Researcher: The target is dTDP-4-dehydrorhamnose 3,5-epimerase, with this sequence: MRIQIEENIGKIEGLTLIIPEIIRDNKGTFMETFNGQALNSVGLSSKFVQDNQVFNIGSVLRGLHVNINNPQAKLIRVLNGSIFDVVVDLRKSSSTYTKWYGVELNSENRKQLYIPEGFAHGYYVQSNTAEVLFKVTTHWVPNDEIGIAWDSKELGIQWPLKDRTKPIMNEKDANNKSFVDIFGKR

The starting minibinder is: QPEIPVVKIEDLDEDGVPRRTVYVVIIGDDPEADRALAAALRQARTIEEGRRIFQAFSDERNRRRRARQ

Modelled complex:
């Protein structure tokens, strides 16, 4: 397995892009999508305890979500389709506190995003459907996840919304409080 | 645990400070090809050059696998 790892993307410490090599032959393709030794070799944790797989239909927007009492690192990849994946640095001591970063993750570019603890996370589906798998370092705990309005003005996230239509969201995400209402002014 | 070759490639700014940093981690099963890749990557002056080298080695591997089938 050969893997490319770009550290500190967006000039945000710890935010990491991962691109595994793909092997192609007459029968199809092979890709090693997770290797704990590879992550550890560059100082990333590989201690993921839960995988979640989500199938999205339509221009779905999920997030923003952050885990407070059980901080969680995440490794995001797209099995099929394309998403615009967004993170916001919520580490209060960080020089990039409240800075957002967005990246297209899709099955063609094979990009994976490693998201350290202390980030809010969400994504917007850019294809007709998208299948997303993410690994997390702590188990899901009821009421540990805080939702933050995807369109919080204070964060300034530039979502690539299609057709100027409203994105498809569950009721919770559509009704999250703004960043300022939850965390106060910067 | 086996030793893992890691090749660091950086784009530097005018002051010699890293602007972008990429690691190529090689956990392979073809020692000759893996050593050749690592050696070639160590000569890369930029991330873009490193990615071109990486892709060239990947394309050659895929070509050889197709030739064996």
């Amino acid at each position: 397995m050969r893997i490319q790892i770009e550290e500190n993307i967006g000039k945000i410490e710890g935010l990491t892009l991962i691109i595994p090599e793909i092997i192609r032959d007459n029968k199809g393709t092979f890709m090693e999508t997770f290797n704990g030794q590879a992550l550890n070799s560059v100082g990333l944790s590989s201690k993921f305890v839960q995988d979640n797989q989500v199938f999205n239909i339509g221009s779905v927007l999920r997030g923003l979500h952050v885990n407070i009492n059980n901080p969680q690192a995440k490794l995001i990849r797209v099995l099929n389709g394309s998403i615009f994946d967004v993170v916001v640095d919520l580490r209060k001591s960080s020089s990039t506190y409240t800075k957002w970063y967005g990246v297209e993750l899709n099955s063609e570019n094979r990009k994976q995003l490693y998201i350290p603890e202390g980030f809010a996370h969400g994504y917007y589906v850019q294809s007709n459907t998208a299948e997303v798998l993410f690994k997390v370092t702590t188990h899901w705990v009821p009421n540990d996840e805080i939702g933050i309005a995807w369109d919080s003005k204070e964060l300034g996230i530039q979502w690539p919304l299609k057709d100027r239509t409203k994105p498809i969201m569950n009721e919770k995400d559509a009704n999250n409080k703004s960043f300022v209402d939850i965390f106060g002014k910067r | 645990q086996p030793e893992i070759p890691v090749v660091k490639i950086e784009d530097l700014d005018e002051d010699g400070v890293p602007r972008r940093t990429v690691y190529v981690v090689i956990i392979g099963d073809d020692p000759e090809a893996d050593r050749a890749l690592a050696a070639a990557l160590r000569q890369a002056r930029t991330i873009e050059e490193g990615r071109r080298i990486f892709q060239a080695f990947s394309d050659e591997r895929n070509r050889r696998r197709r030739a064996r089938q």

Modeller: All structures and binding effects here come from computation rather than measurement.

Researcher: The first trial puts R61Y and R66M in the binder's second helix. What happens?

Modeller: The pair gives a predicted loss. Binder R61 forms a salt bridge with target E21, despite lying near the like-charged target R2. Tyrosine keeps only the packing against target I23. Binder M66 still rests on target D25 and adds N26. The missing salt bridge is a plausible cause, though neither mutation is tested alone.

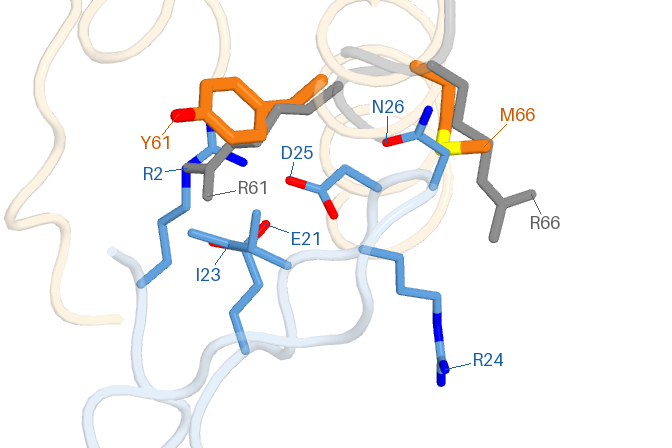
R61Y and R66M near target R2, E21, I23 and D25, with old side chains gray, new ones orange and target residues blue. Each close-up shows one of several predicted models, with close polar atoms joined by dashes; some don't hold up in repeat predictions, and the text doesn't count them.

Researcher: What about Q1T and I4V, at the binder's N-terminus?

Modeller: Predicted binding is essentially unchanged, so the starting design stays. Binder position 1 has no stable contact either way. In the first strand, valine packs against target Q37 as isoleucine does, so the extra carbon seems dispensable.

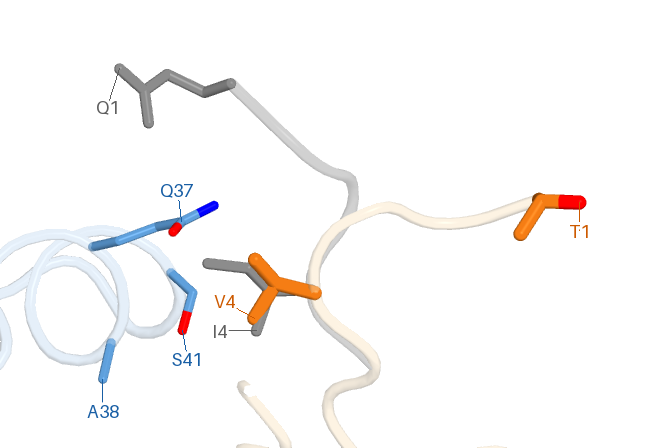
I4V and Q1T, shown with target Q37, A38 and S41.

Researcher: And V22N, I27E, G28F and R65H together?

Modeller: That is a large predicted loss, with no reliable bound arrangement. In the starting design, binder V22 packs on target E6, while binder I27 pairs its backbone with target M1 and rests on A38. Binder G28, in a loop, grazes target M1, and binder R65 contacts target I23 and forms a salt bridge with D25. Polar replacements for hydrophobic strand residues may undermine the pairing, but the blame cannot be assigned.

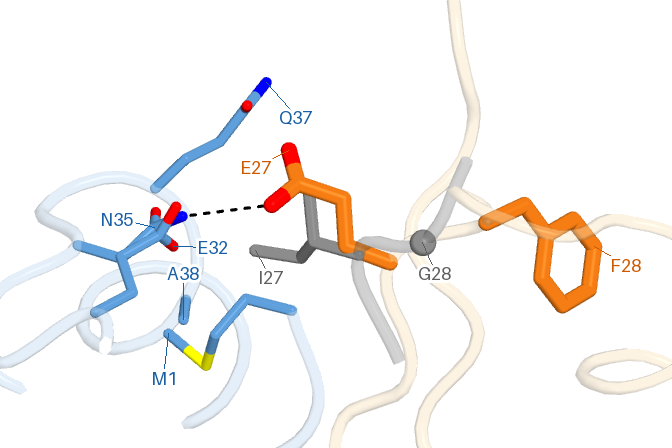
I27E and G28F beside target M1, N35, Q37 and A38.

Researcher: How do I27P, P31E, Q43E and A67E fare?

Modeller: They come out about level in the prediction and are not kept. Proline has no amide hydrogen, and binder P27 gives up the backbone bond to target M1 and the A38 contact, packing on M1 instead. The glutamates, like the helix residues they replace, make no lasting target contact. This end of the strand appears to have some latitude.

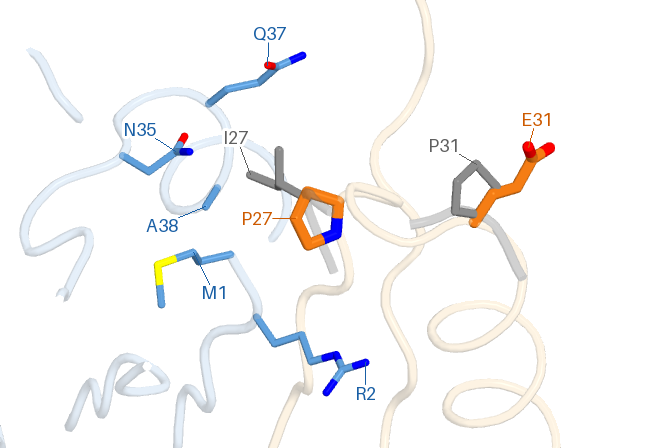
I27P and P31E, with target M1, R2, Q37 and A38.

Researcher: What does R20Y do by itself, in the binder's second strand?

Modeller: It brings a predicted loss. The arginine's salt bridge with target E6 goes, and tyrosine hydrogen-bonds to target E7 and N8 instead. The pairing also shifts: binder T21 loses its backbone bond to target E7, while binder V22 leaves target E6 and bonds to the I5 backbone. I infer that the arginine helps hold the strands in register.

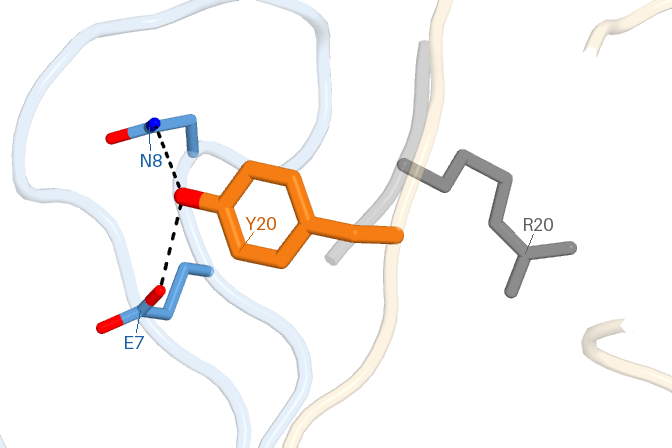
R20Y near target E7 and N8, with the old binder superimposed on the new pose.

Researcher: And F57L, in the second helix?

Modeller: A loss is predicted here too. Either side chain only brushes target R2, but nearby, binder R61 loses its packing on target I23, and binder N62 loses its hold on target R24. The phenyl ring may help position this helix.

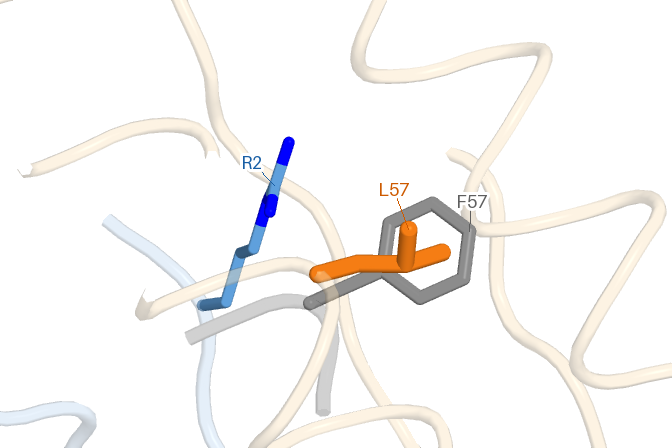
F57L beside target R2.

Researcher: What if that position stays aromatic, with F57Y?

Modeller: The result is still a predicted loss. Tyrosine grazes target R2 just as phenylalanine does, so the contacts offer no explanation. The site may suit a ring without a polar hydroxyl.

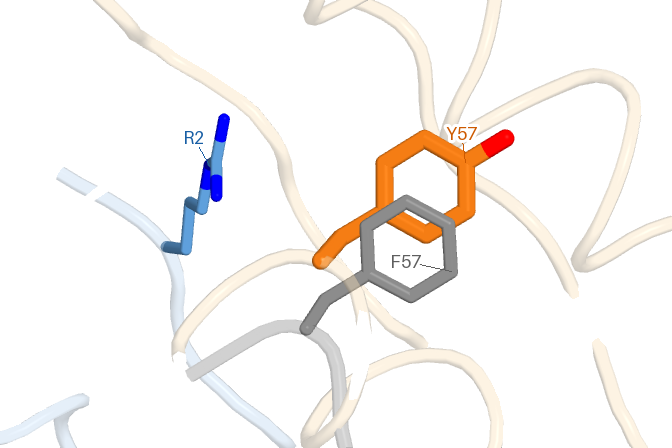
F57Y beside target R2.

Researcher: What comes of combining V22F, F54M, F57L and R66K?

Modeller: The predicted loss is large, and the binder has no convincing placement. Before the change, binder V22 packs on target E6, binder F54 on target R2, Q4 and E21, and binder R66 on target D25. F57L is already unfavorable alone, and a bulky ring at binder position 22 might add crowding, but that is untested separately.

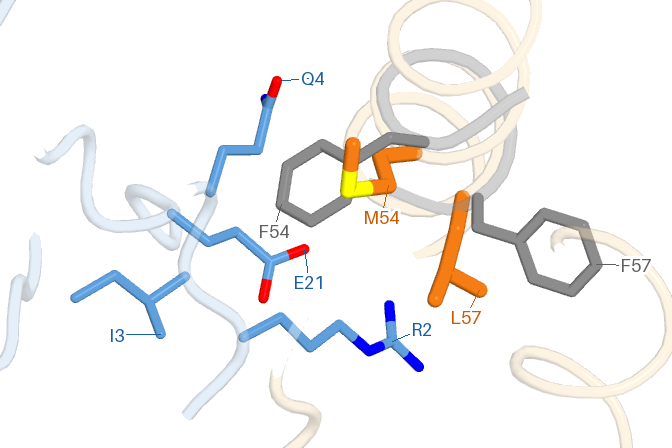
F54M and F57L near target R2, Q4 and E21, with the variant overlaid on the earlier design's pose.

Researcher: And F54M paired with R66L?

Modeller: There is no appreciable predicted change, so the starting design remains. Flexible, nonpolar binder M54 still packs on target R2 and Q4 and gains a backbone hydrogen bond to R2, though it leaves E21. Binder L66 keeps the packing on target D25. Elsewhere, binder D34 loses its salt bridge with target R2, while binder V24 gains packing there. These exchanges may roughly cancel.

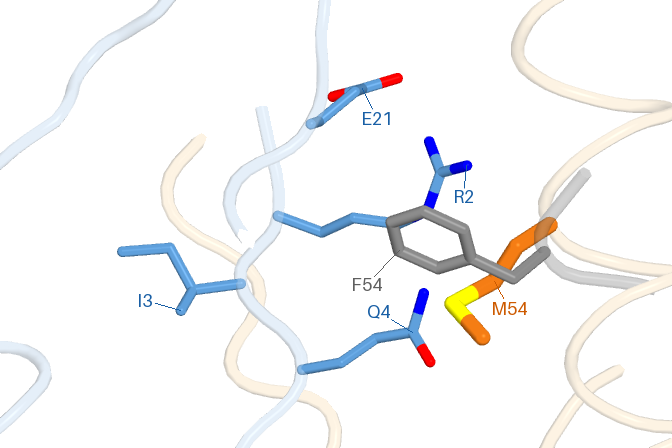
F54M with target R2, I3, Q4 and E21.

Researcher: How about V24P, in the second strand, with R51K, in the second helix?

Modeller: Together they produce a predicted loss. Binder V24 lightly touches target I3 and Q4, whereas proline packs on I5 and A38 in an altered pose. Binder K51 keeps the salt bridge to target E6, but only packs against Q4, where arginine makes a hydrogen bond. That missing bond or a proline distorting the middle of the strand could be responsible.

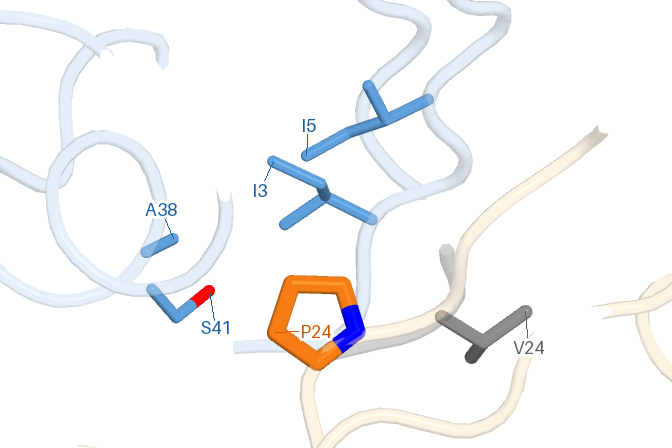
V24P near target I3, I5 and A38, with the old binder superimposed on the new pose.

Researcher: What about I4V, V22R, V25I and I27T?

Modeller: This set also amounts to a predicted loss. Binder V4 retains target Q37. Binder R22 moves from target E6 to a salt bridge with E7, packing on V42 and backbone pairing with I5. Meanwhile, binder positions 25 and 27 lose their backbone bonds to target I3 and M1, and their packing on A38. The strand appears to have slipped, at a cost the new contacts do not cover.

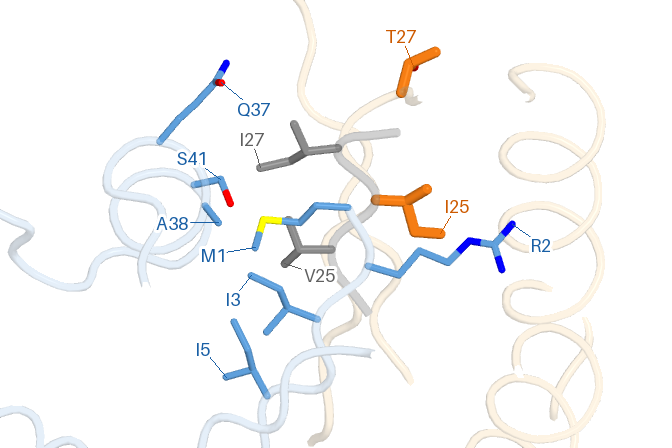
V25I and I27T with target M1, R2, I3 and A38.

Researcher: And the tyrosines V25Y and F54Y?

Modeller: They cause a large predicted loss, leaving no trustworthy pose. Binder V25 normally pairs with target I3 and fits against A38, where tyrosine may be too big. F54Y adds a hydroxyl to the ring lying on target R2, Q4 and E21. Either could contribute.

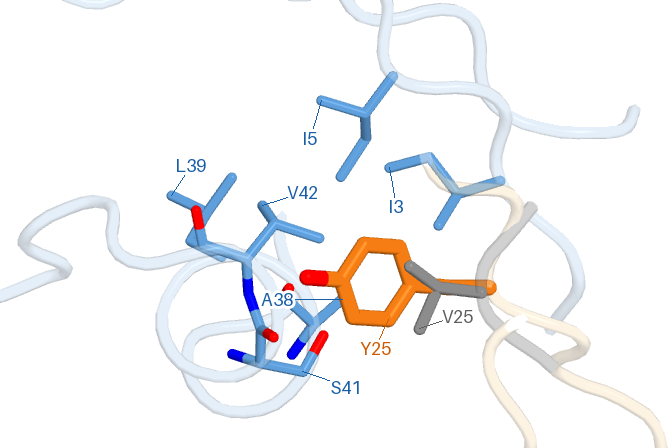
V25Y near target I3, I5, A38 and V42, with the variant overlaid on the earlier design's pose.

Researcher: What happens with A33S, in the first helix, and S58T, in the second?

Modeller: They yield a predicted gain and become the best design so far. Binder A33 hardly reaches target R2, but serine's hydroxyl hydrogen-bonds to it. Binder T58 preserves serine's hydrogen bond and packing with target E21 while adding a methyl group. The new bond is an appealing explanation, although the mutations are not separated.

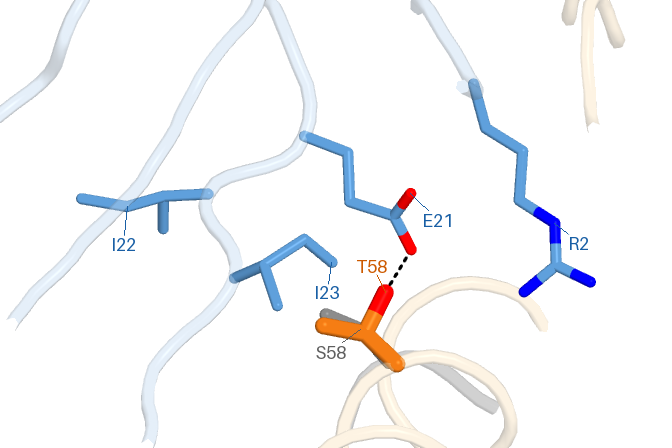
S58T with target R2, E21, I22 and I23.

Researcher: On that design, what do D11S, V22L, I47V and N62S do?

Modeller: Another predicted gain follows, and all are carried forward. Binder L22 extends valine's packing on target E6 to Q4 and I5. Binder V47 now just reaches target E6, and binder position 11 stays out of contact. Binder S62 keeps the hydrogen bond to the backbone of target R24 but loses the packing, and binder R65 loses its salt bridge with target D25. Leucine's broader nonpolar coverage may outweigh those losses, though it cannot be credited alone.

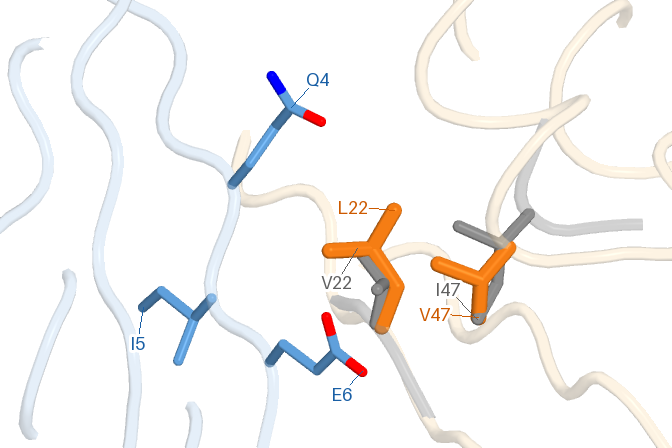
V22L and I47V beside target Q4, I5 and E6.

Researcher: And adding P5Y, in the binder's first strand?

Modeller: This is a predicted gain over the best design so far, and it is kept. Neither residue steadily touches the target. Binder I27 trades packing on target N35 for Q37, and binder Y23 loses a hydrogen bond to target E7, which hardly explains the result. Replacing proline may steady the binder's own sheet.

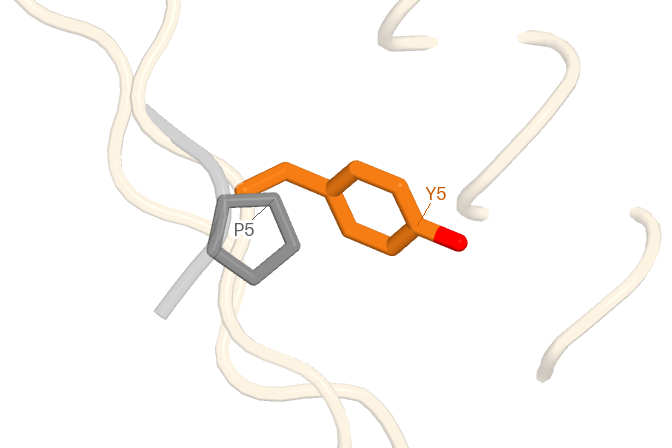
P5Y, with no target residue close enough to be drawn.

Researcher: Which design is best overall?

Modeller: The one carrying P5Y, D11S, V22L, A33S, I47V, S58T and N62S. It shows a large predicted gain over the start, with a confidently modelled interface: QPEIYVVKIESLDEDGVPRRTLYVVIIGDDPESDRALAAALRQARTVEEGRRIFQAFTDERSRRRRARQ

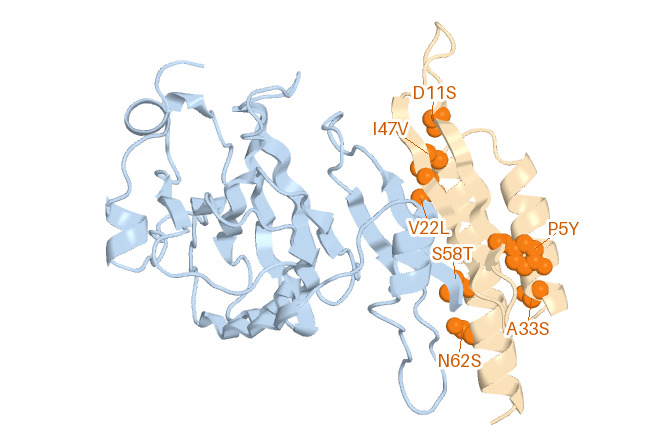
The final complex, with the target pale blue, the binder pale orange and the side chains that differ from the start as orange spheres.

Researcher: So what does this target want from a binder?

Modeller: The predictions favor a strand held in register, with binder T21, Y23, V25 and I27 pairing with the backbone of target E7, I5, I3 and M1. They favor leucine at binder position 22, a compact hydrophobic residue at 25, and isoleucine or valine at 4 against target Q37.

Around that strand, they favor complementary polar groups: binder R20 and R51 for target E6, binder S33 and D34 for target R2, binder T58 and R61 for target E21, and a small hydrogen-bonding residue at binder 62 for the backbone of target R24. Binder L37 and F54 supply nonpolar packing on target R2, and position 57 does best as phenylalanine.

The predictions argue against replacing binder R20 or F57 with the residues tried, and against proline at 5. Less certainly, since these changes come in groups, they discourage removing the charge of binder R61, proline at 24, and aromatic or polar residues at 22 and 25.